Biochemist: The target is a C-type lectin domain-containing protein from oysters (Ostreidae), possibly just one domain of it: MPSTGIQAYGFNFIGSCTQQGFYISYDGRMCFKYFYSSTPLPKETVLANCQQYGAELLLLDTPQRRNYFLQTRTQSEANGHVGLSDIQEEGAWVWDNGCPLDGNTTMNMFDNEDDRYGCPAANCVAAVTQTGTLIFEDFCCDSIKHWYCAIHF

The starting design is a 68-residue minibinder: MSVLDIPDAAERRRFLQAKIDAIAAGGGEAFMEIARAVLRQFDANPHDERTLRHAGYALDPMLEEVRQ

Modelled complex:
């Protein structure tokens, strides 16, 4: 009998998702969970917090991931940071897996309002959900209080 | 009809189980490990909105695929 998910991938995907309260997608390619801190945190610490669960910041780089996120979020989850940034080159938004943001599809998804102004550059991104719509808002990378960790396959 | 439209938890569970049974009957063996995990997450927190939305979103695409 195979154990419940240790040997084949050291990270039984289903067990890692369900035992930690991450919600698994129907195709088994992703699960994610919302997190909150009362103390503003830098991105490096937020990434380390996700790594405790074998996770990274949520990637919304595909329409399937975006649709899954939209369908499963609740109103009680605040706008949370995701794994999108332009730290390497200002204005060049890239997901943490290296995929660039598709400018034609996602330029309309940015809210031009600066919700977290007070830093030299807002190089991190929060996913904002409003009435069935996903919007990306740029935020400072050193004052993160809400984020999503995900396990991607 | 959505599981969110069903106010009673026992009826919600029967509704979800019926979907899982239909997936299995439709030849959806590849989905069964995930489908059973979805039901376990429901059983752990059957009144939570997040759990209910997840259950509906996760099982319905599996059903759609086996019906083709």
């Amino acid at each position: 009998m195979p154990s419940t998910g240790i040997q084949a991938y050291g990270f039984n995907f289903i067990g890692s998702c369900t035992q930690q309260g991450f919600y698994i997608s129907y195709d088994g390619r992703m699960c994610f969970k919302y997190f909150y801190s009362s103390t503003p945190l830098p991105k490096e610490t937020v990434l380390a917090n996700c790594q405790q669960y074998g996770a990274e910041l949520l990637l919304l780089d595909t329409p399937q991931r975006r649709n899954y996120f939209l369908q499963t979020r609740t109103q009680s989850e605040a706008n949370g940071h995701v794994g999108l940034s332009d730290i390497q080159e200002e204005g060049a938004w890239v997901w943490d897996n290296g995929c660039p943001l598709d400018g034609n599809t996602t330029m309309n998804m940015f809210d031009n309002e600066d919700d977290r102004y007070g830093c030299p550059a807002a190089n991190c991104v929060a996913a904002v959900t409003q009435t069935g719509t996903l919007i990306f808002e740029d935020f400072c990378c050193d004052s993160i209080k809400h984020w999503y960790c995900a396990i991607h396959f | 009809m959505s599981v969110l439209d069903i106010p009673d938890a026992a009826e919600r569970r029967r509704f979800l189980q019926a979907k899982i049974d239909a997936i299995a009957a439709g030849g959806g063996e590849a989905f069964m490990e995930i489908a059973r995990a979805v039901l376990r997450q429901f059983d752990a927190n059957p009144h939570d909105e997040r759990t209910l939305r997840h259950a509906g979103y996760a099982l319905d695409p599996m059903l759609e695929e086996v019906r083709q």

What does the site look like?

Structural biologist: It combines helical target residues, including Ile14, Thr18, Tyr68, Gln71 and Thr72, with loops spanning Gly21 to Gly28 and Arg73 to Glu77. The binder faces them with helices 2 and 3. All structures and binding effects here are computed, not measured.

Biochemist: What happens with valine in place of Phe31 and threonine in place of Glu49 in the binder?

Structural biologist: The pair is expected to hurt. Phe31, on helix 2, only grazes target Tyr26, while Glu49, on helix 3, rests against target Thr74. The new design cannot be placed reliably, and neither replacement can be blamed alone. The starting design remains our baseline.

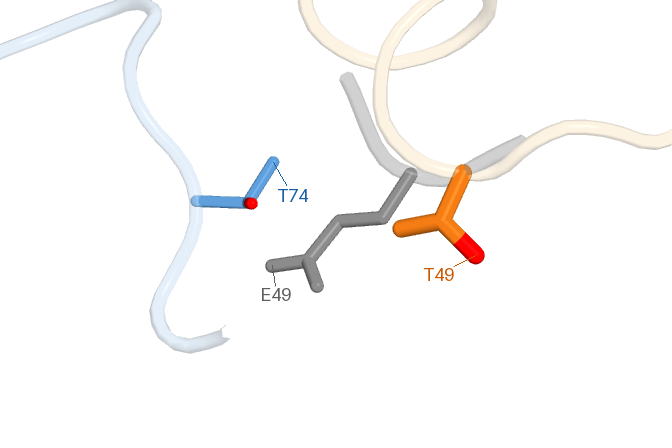
Threonine in place of binder Glu49 near target Thr74, with the old side chain gray, the new one orange and the target blue. Only one of the repeated predictions is pictured each time, with dashes for its possible hydrogen bonds; a bond that most other predictions lack is treated as absent in the text.

Biochemist: And leucine in place of Arg53?

Structural biologist: That is predicted to be neutral. This helix 3 position trades contact with target Thr72 for contact with target Thr74, suggesting that its positive charge is dispensable here. The baseline keeps arginine.

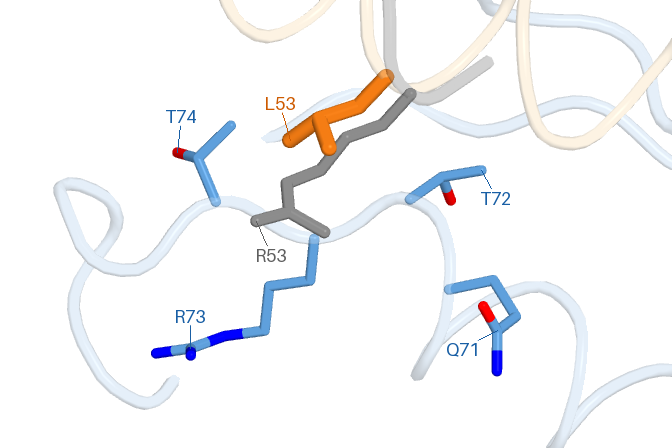
Leucine in place of binder Arg53, with target Gln71, Thr72, Arg73 and Thr74.

Biochemist: What about glutamine in place of Glu29?

Structural biologist: No real change is expected. Neither side chain makes lasting contact with the target from this spot on helix 2, which probably explains why removing the charge matters little. The baseline stands.

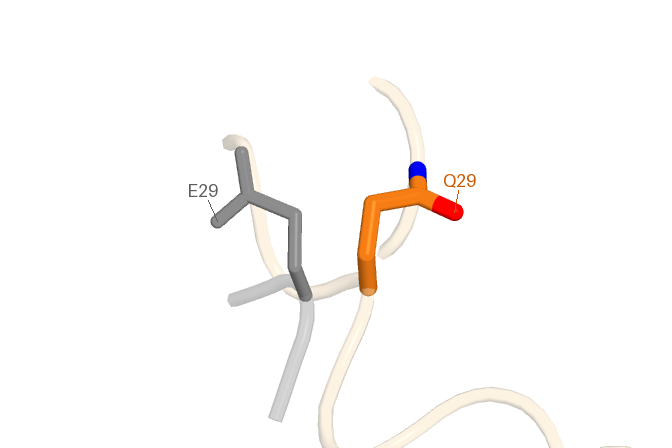
Glutamine in place of binder Glu29, with no target residue near enough to draw.

Biochemist: How does tryptophan in place of Tyr57 fare?

Structural biologist: It roughly matches the baseline in silico. Tyr57, on helix 3, lies against target Gln71, and the larger ring also reaches target Thr72. The added contact brings no evident benefit, so tyrosine stays.

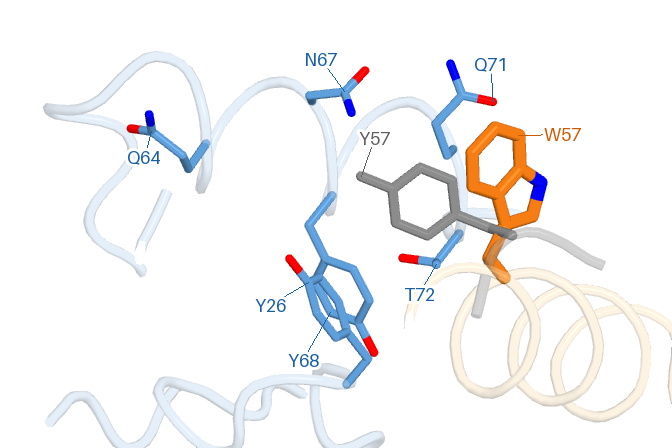
Tryptophan in place of binder Tyr57, with target residues including Tyr68, Gln71 and Thr72.

Biochemist: And arginine in place of Pro61?

Structural biologist: That gives a large predicted gain and becomes the baseline. Proline, on helix 3, sits against target Tyr26; arginine keeps that packing and adds a hydrogen bond to it. Binder His54 also gains a hydrogen bond to target Tyr68. These bonds plausibly contribute, and removing a proline may also make the helix more regular.

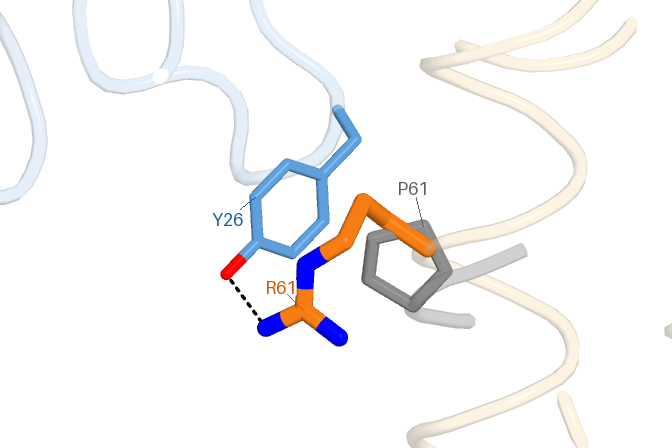
Arginine in place of binder Pro61, with target Tyr26.

Biochemist: What does tyrosine in place of Arg61 do?

Structural biologist: It is expected to reduce affinity sharply. Tyrosine still touches target Tyr26, as binder Tyr57 now does too, but the hydrogen bond disappears. Since proline and tyrosine both offer only packing, arginine's long, flexible hydrogen-bond donor seems to matter beyond simply displacing proline. Arginine stays.

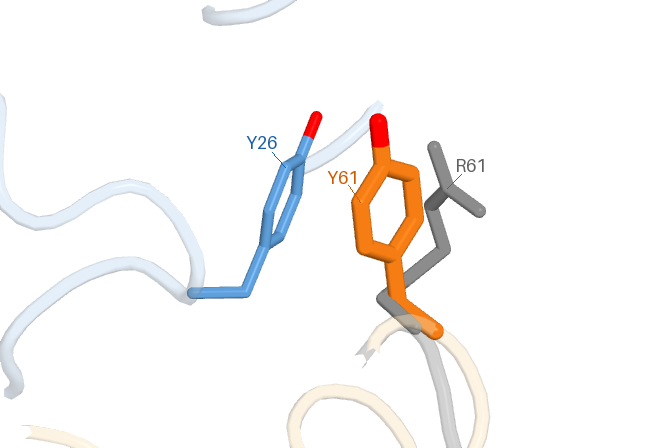
Tyrosine in place of binder Arg61, with target Tyr26.

Biochemist: How about tryptophan in place of Thr51?

Structural biologist: It is predicted to be beneficial and joins the baseline. Threonine, on helix 3, hydrogen-bonds to target Tyr23, whereas tryptophan lies against target Gly21 and Tyr23. Binder Gln41 and Arg50 lose their packing with that tyrosine, and binder Glu49 leaves target Thr74. A broad ring covering the loop, where glycine leaves room, apparently outweighs those losses.

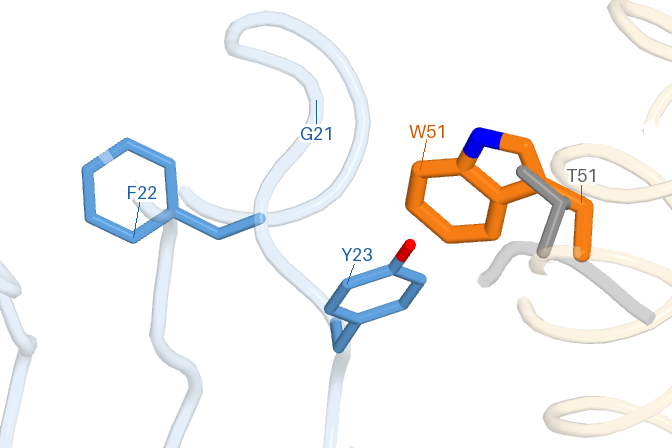
Tryptophan in place of binder Thr51, with target Gly21, Phe22 and Tyr23.

Biochemist: What about proline in place of Glu33 with asparagine in place of His54?

Structural biologist: That design badly underperforms in silico and is dropped. On helix 2, Glu33 leans on target Ile14, which proline hardly reaches. On helix 3, asparagine preserves histidine's packing with target Tyr23 and hydrogen bond to target Tyr68, and adds target Thr72, but loses the bond to the target Ile24 backbone. New contacts from binder Arg50 to target Tyr23 and binder Trp51 to target Phe22 do not compensate. The lost bond, proline's disruption of the helix, or both could be responsible.

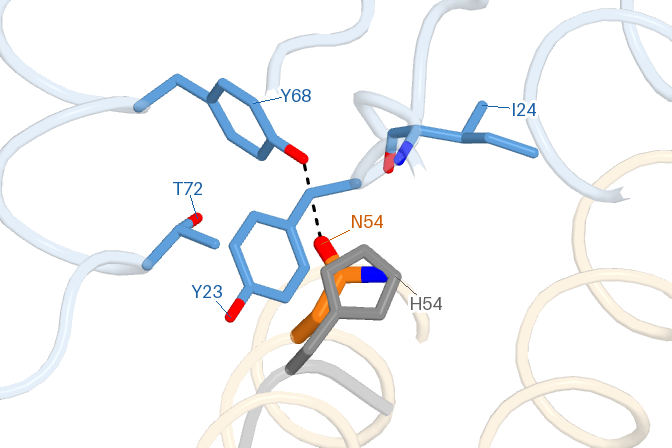
Asparagine in place of binder His54, with target Tyr23, Ile24, Tyr68 and Thr72.

Biochemist: And isoleucine in place of Gln41 with glutamate in place of Trp51?

Structural biologist: The predicted loss is large, so the baseline holds. Gln41, on helix 2, touches target Thr18 and hydrogen-bonds to the target Phe22 backbone, while Trp51 covers target Gly21 and Tyr23. Isoleucine's side chain cannot make that bond, and glutamate puts a charge where a ring was. With no dependable model of this complex, both explanations are tentative.

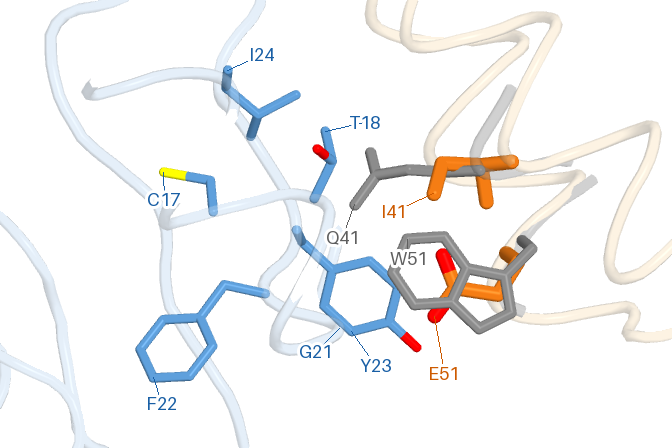
Isoleucine in place of binder Gln41 and glutamate in place of Trp51, overlaid on the baseline pose near target Thr18, Gly21, Phe22 and Tyr23.

Biochemist: What comes of glutamine in place of Glu29 with valine in place of Ala58?

Structural biologist: Together they are expected to enhance affinity, and both enter the baseline. Position 29 still has no stable target contact, while valine, like alanine, meets target Tyr26 from helix 3. Binder Ile34 shifts from target Tyr26 to Ile24, and binder Trp51 adds target Phe22. Because glutamine alone is neutral on the starting design, valine is the likelier contributor, perhaps by filling nonpolar space more snugly.

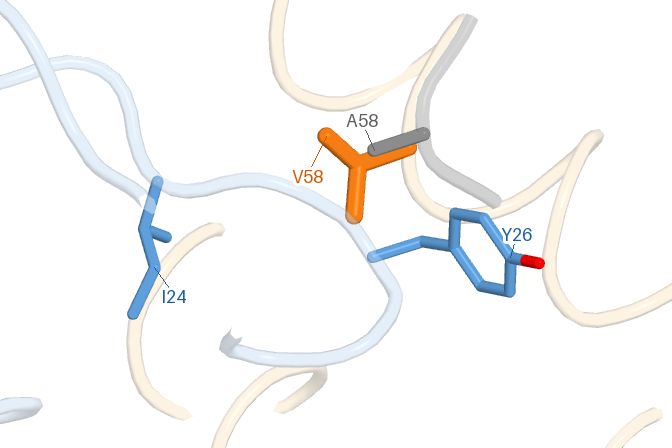
Valine in place of binder Ala58, with target Ile24 and Tyr26.

Biochemist: And valine in place of Glu33 with tyrosine in place of Met62?

Structural biologist: They are predicted to be strongly deleterious, and neither is kept. Position 33 switches from target Ile14 to Phe11. On helix 3, tyrosine retains methionine's packing with target Tyr26 and bonds to its backbone. Binder Tyr57 gains contact with that residue, but binder Phe31 and Glu65 lose their packing there. Either rearrangement might cost more than the new bond supplies.

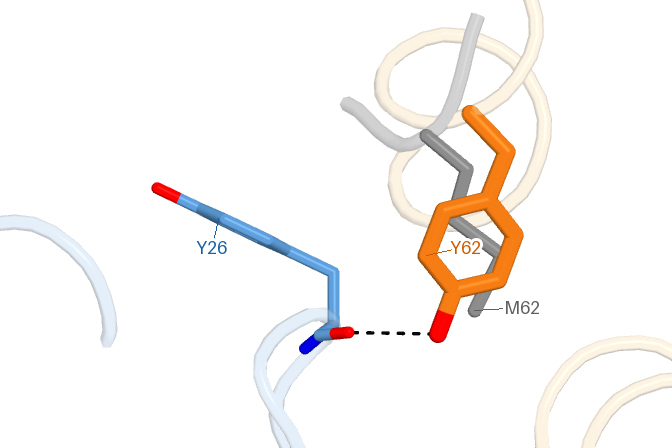
Tyrosine in place of binder Met62, with target Tyr26.

Biochemist: What about aspartate in place of Ala10?

Structural biologist: The predicted effect is neutral. Neither residue steadily touches the target from this helix 1 position, so the charge probably has little to act on. Alanine stays.

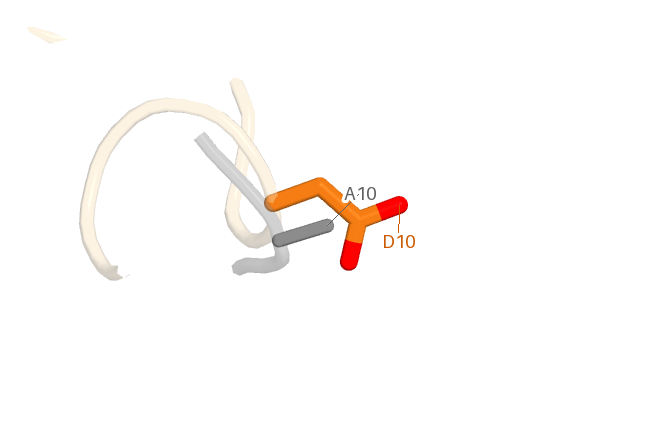
Aspartate in place of binder Ala10, with no target residue near enough to draw.

Biochemist: How does leucine in place of Ala37 do?

Structural biologist: It is expected to hurt. Alanine, on helix 2, sits against target Thr18. Leucine additionally reaches target Ile14, Gly15 and Ile24, but binder Ile34 loses target Ile14. The extra bulk may crowd a close fit, and the baseline keeps alanine.

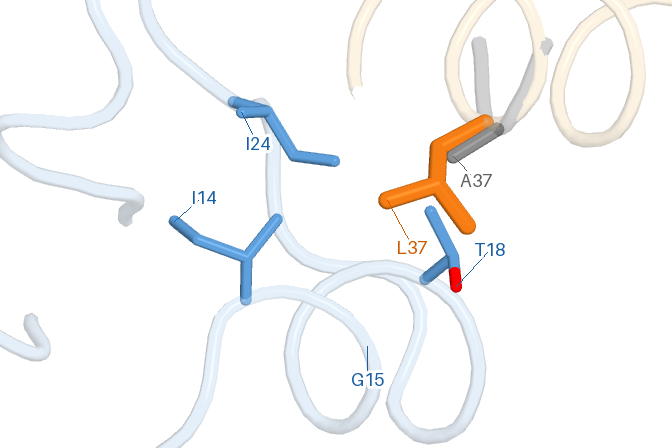
Leucine in place of binder Ala37, with target Ile14, Gly15, Thr18 and Ile24.

Biochemist: And phenylalanine in place of Val38 with isoleucine in place of His54?

Structural biologist: That is a large predicted loss, leaving the baseline unchanged. Val38, on helix 2, just brushes target Ile24. His54 nestles against target Tyr23 and Ile24, hydrogen-bonding to the latter's backbone and to target Tyr68. Isoleucine's side chain can form neither bond, and phenylalanine may be too bulky, but no trustworthy arrangement emerges to support either idea.

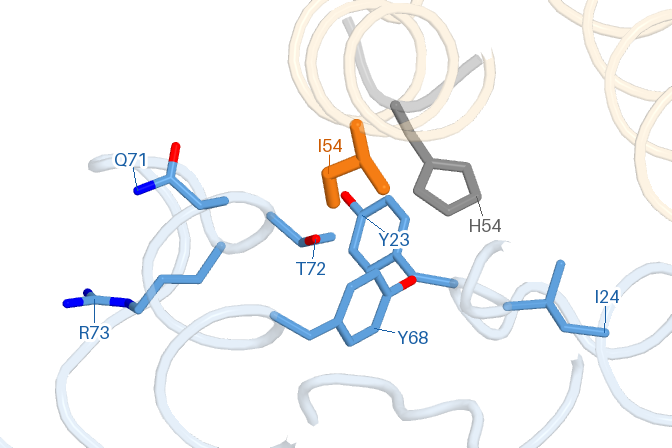
Isoleucine in place of binder His54, overlaid on the baseline pose near target Tyr23, Ile24 and Tyr68.

Biochemist: What does isoleucine in place of Arg50 do?

Structural biologist: It is expected to reduce affinity greatly. Arg50, on helix 3, touches target Thr74 and forms a salt bridge with target Glu77. Isoleucine contacts target Tyr23 and Thr74, and binder Arg53 also reaches that threonine, but the bridge is gone. Nonpolar contact seems a poor substitute for the charge pair, and arginine stays.

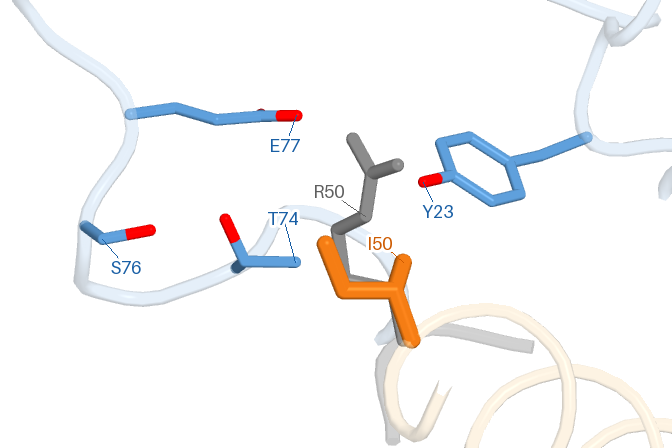
Isoleucine in place of binder Arg50, with target Tyr23, Thr74, Ser76 and Glu77.

Biochemist: And phenylalanine in place of Gln41 with leucine in place of Arg50?

Structural biologist: This design underperforms by a wide margin in silico and is set aside. Phenylalanine touches target Thr18, Gln19 and Gly21 but lacks glutamine's bond to the target Phe22 backbone. Leucine merely skims target Tyr23, giving up target Thr74 and the salt bridge. Binder Trp51 gains target Thr18, while binder His54 and Tyr57 lose their contacts with target Tyr68. The missing polar interactions are a likely cause, though each replacement's share is unknown.

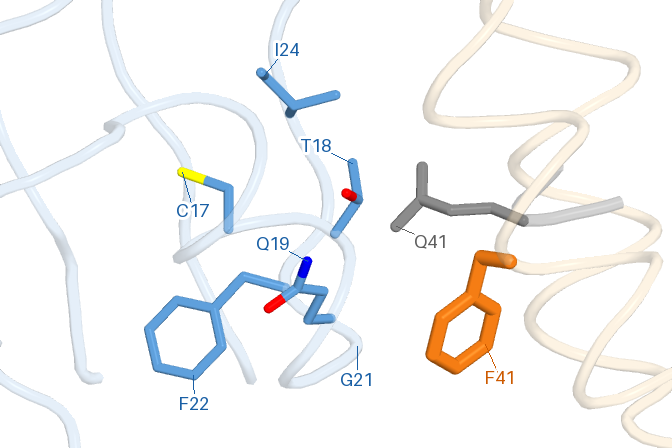
Phenylalanine in place of binder Gln41, with target residues including Thr18, Gln19, Gly21 and Phe22.

Biochemist: Which design comes out best overall?

Structural biologist: The one carrying Gln29, Trp51, Val58 and Arg61. It far outperforms the start in silico, with a confidently predicted interface: MSVLDIPDAAERRRFLQAKIDAIAAGGGQAFMEIARAVLRQFDANPHDERWLRHAGYVLDRMLEEVRQ

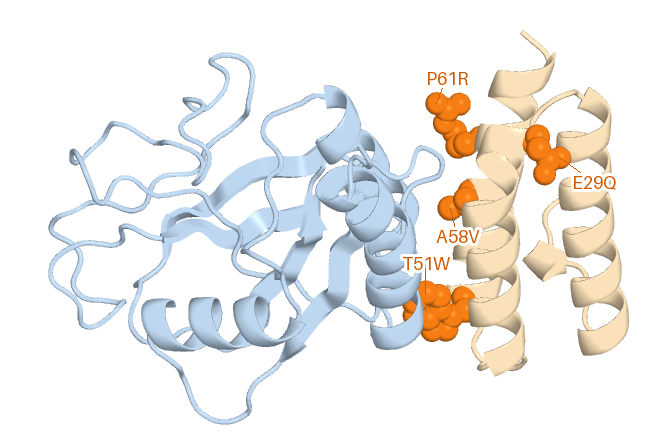
The final complex, with the target pale blue, the binder pale orange and side chains differing from the start as orange spheres.

Biochemist: So what does this target want from a binder?

Structural biologist: The predictions favor specific polar partners surrounded by fitted packing. Single replacements support arginine at binder position 61 to bond with target Tyr26, arginine at 50 to pair with target Glu77, and a broad aromatic ring at 51 over target Gly21 to Tyr23. Paired replacements suggest, less firmly, a compact hydrophobic residue at 58, and keeping binder Gln41 and His54 to bond with the target loop's backbone.

Binder positions 10, 29, 53 and 57 tolerate the replacements tried. The predictions argue against bulk at 37, against trading the key polar interactions for packing alone, and possibly against disturbing binder Glu33 or Met62. Touching more of this target does not by itself improve predicted binding.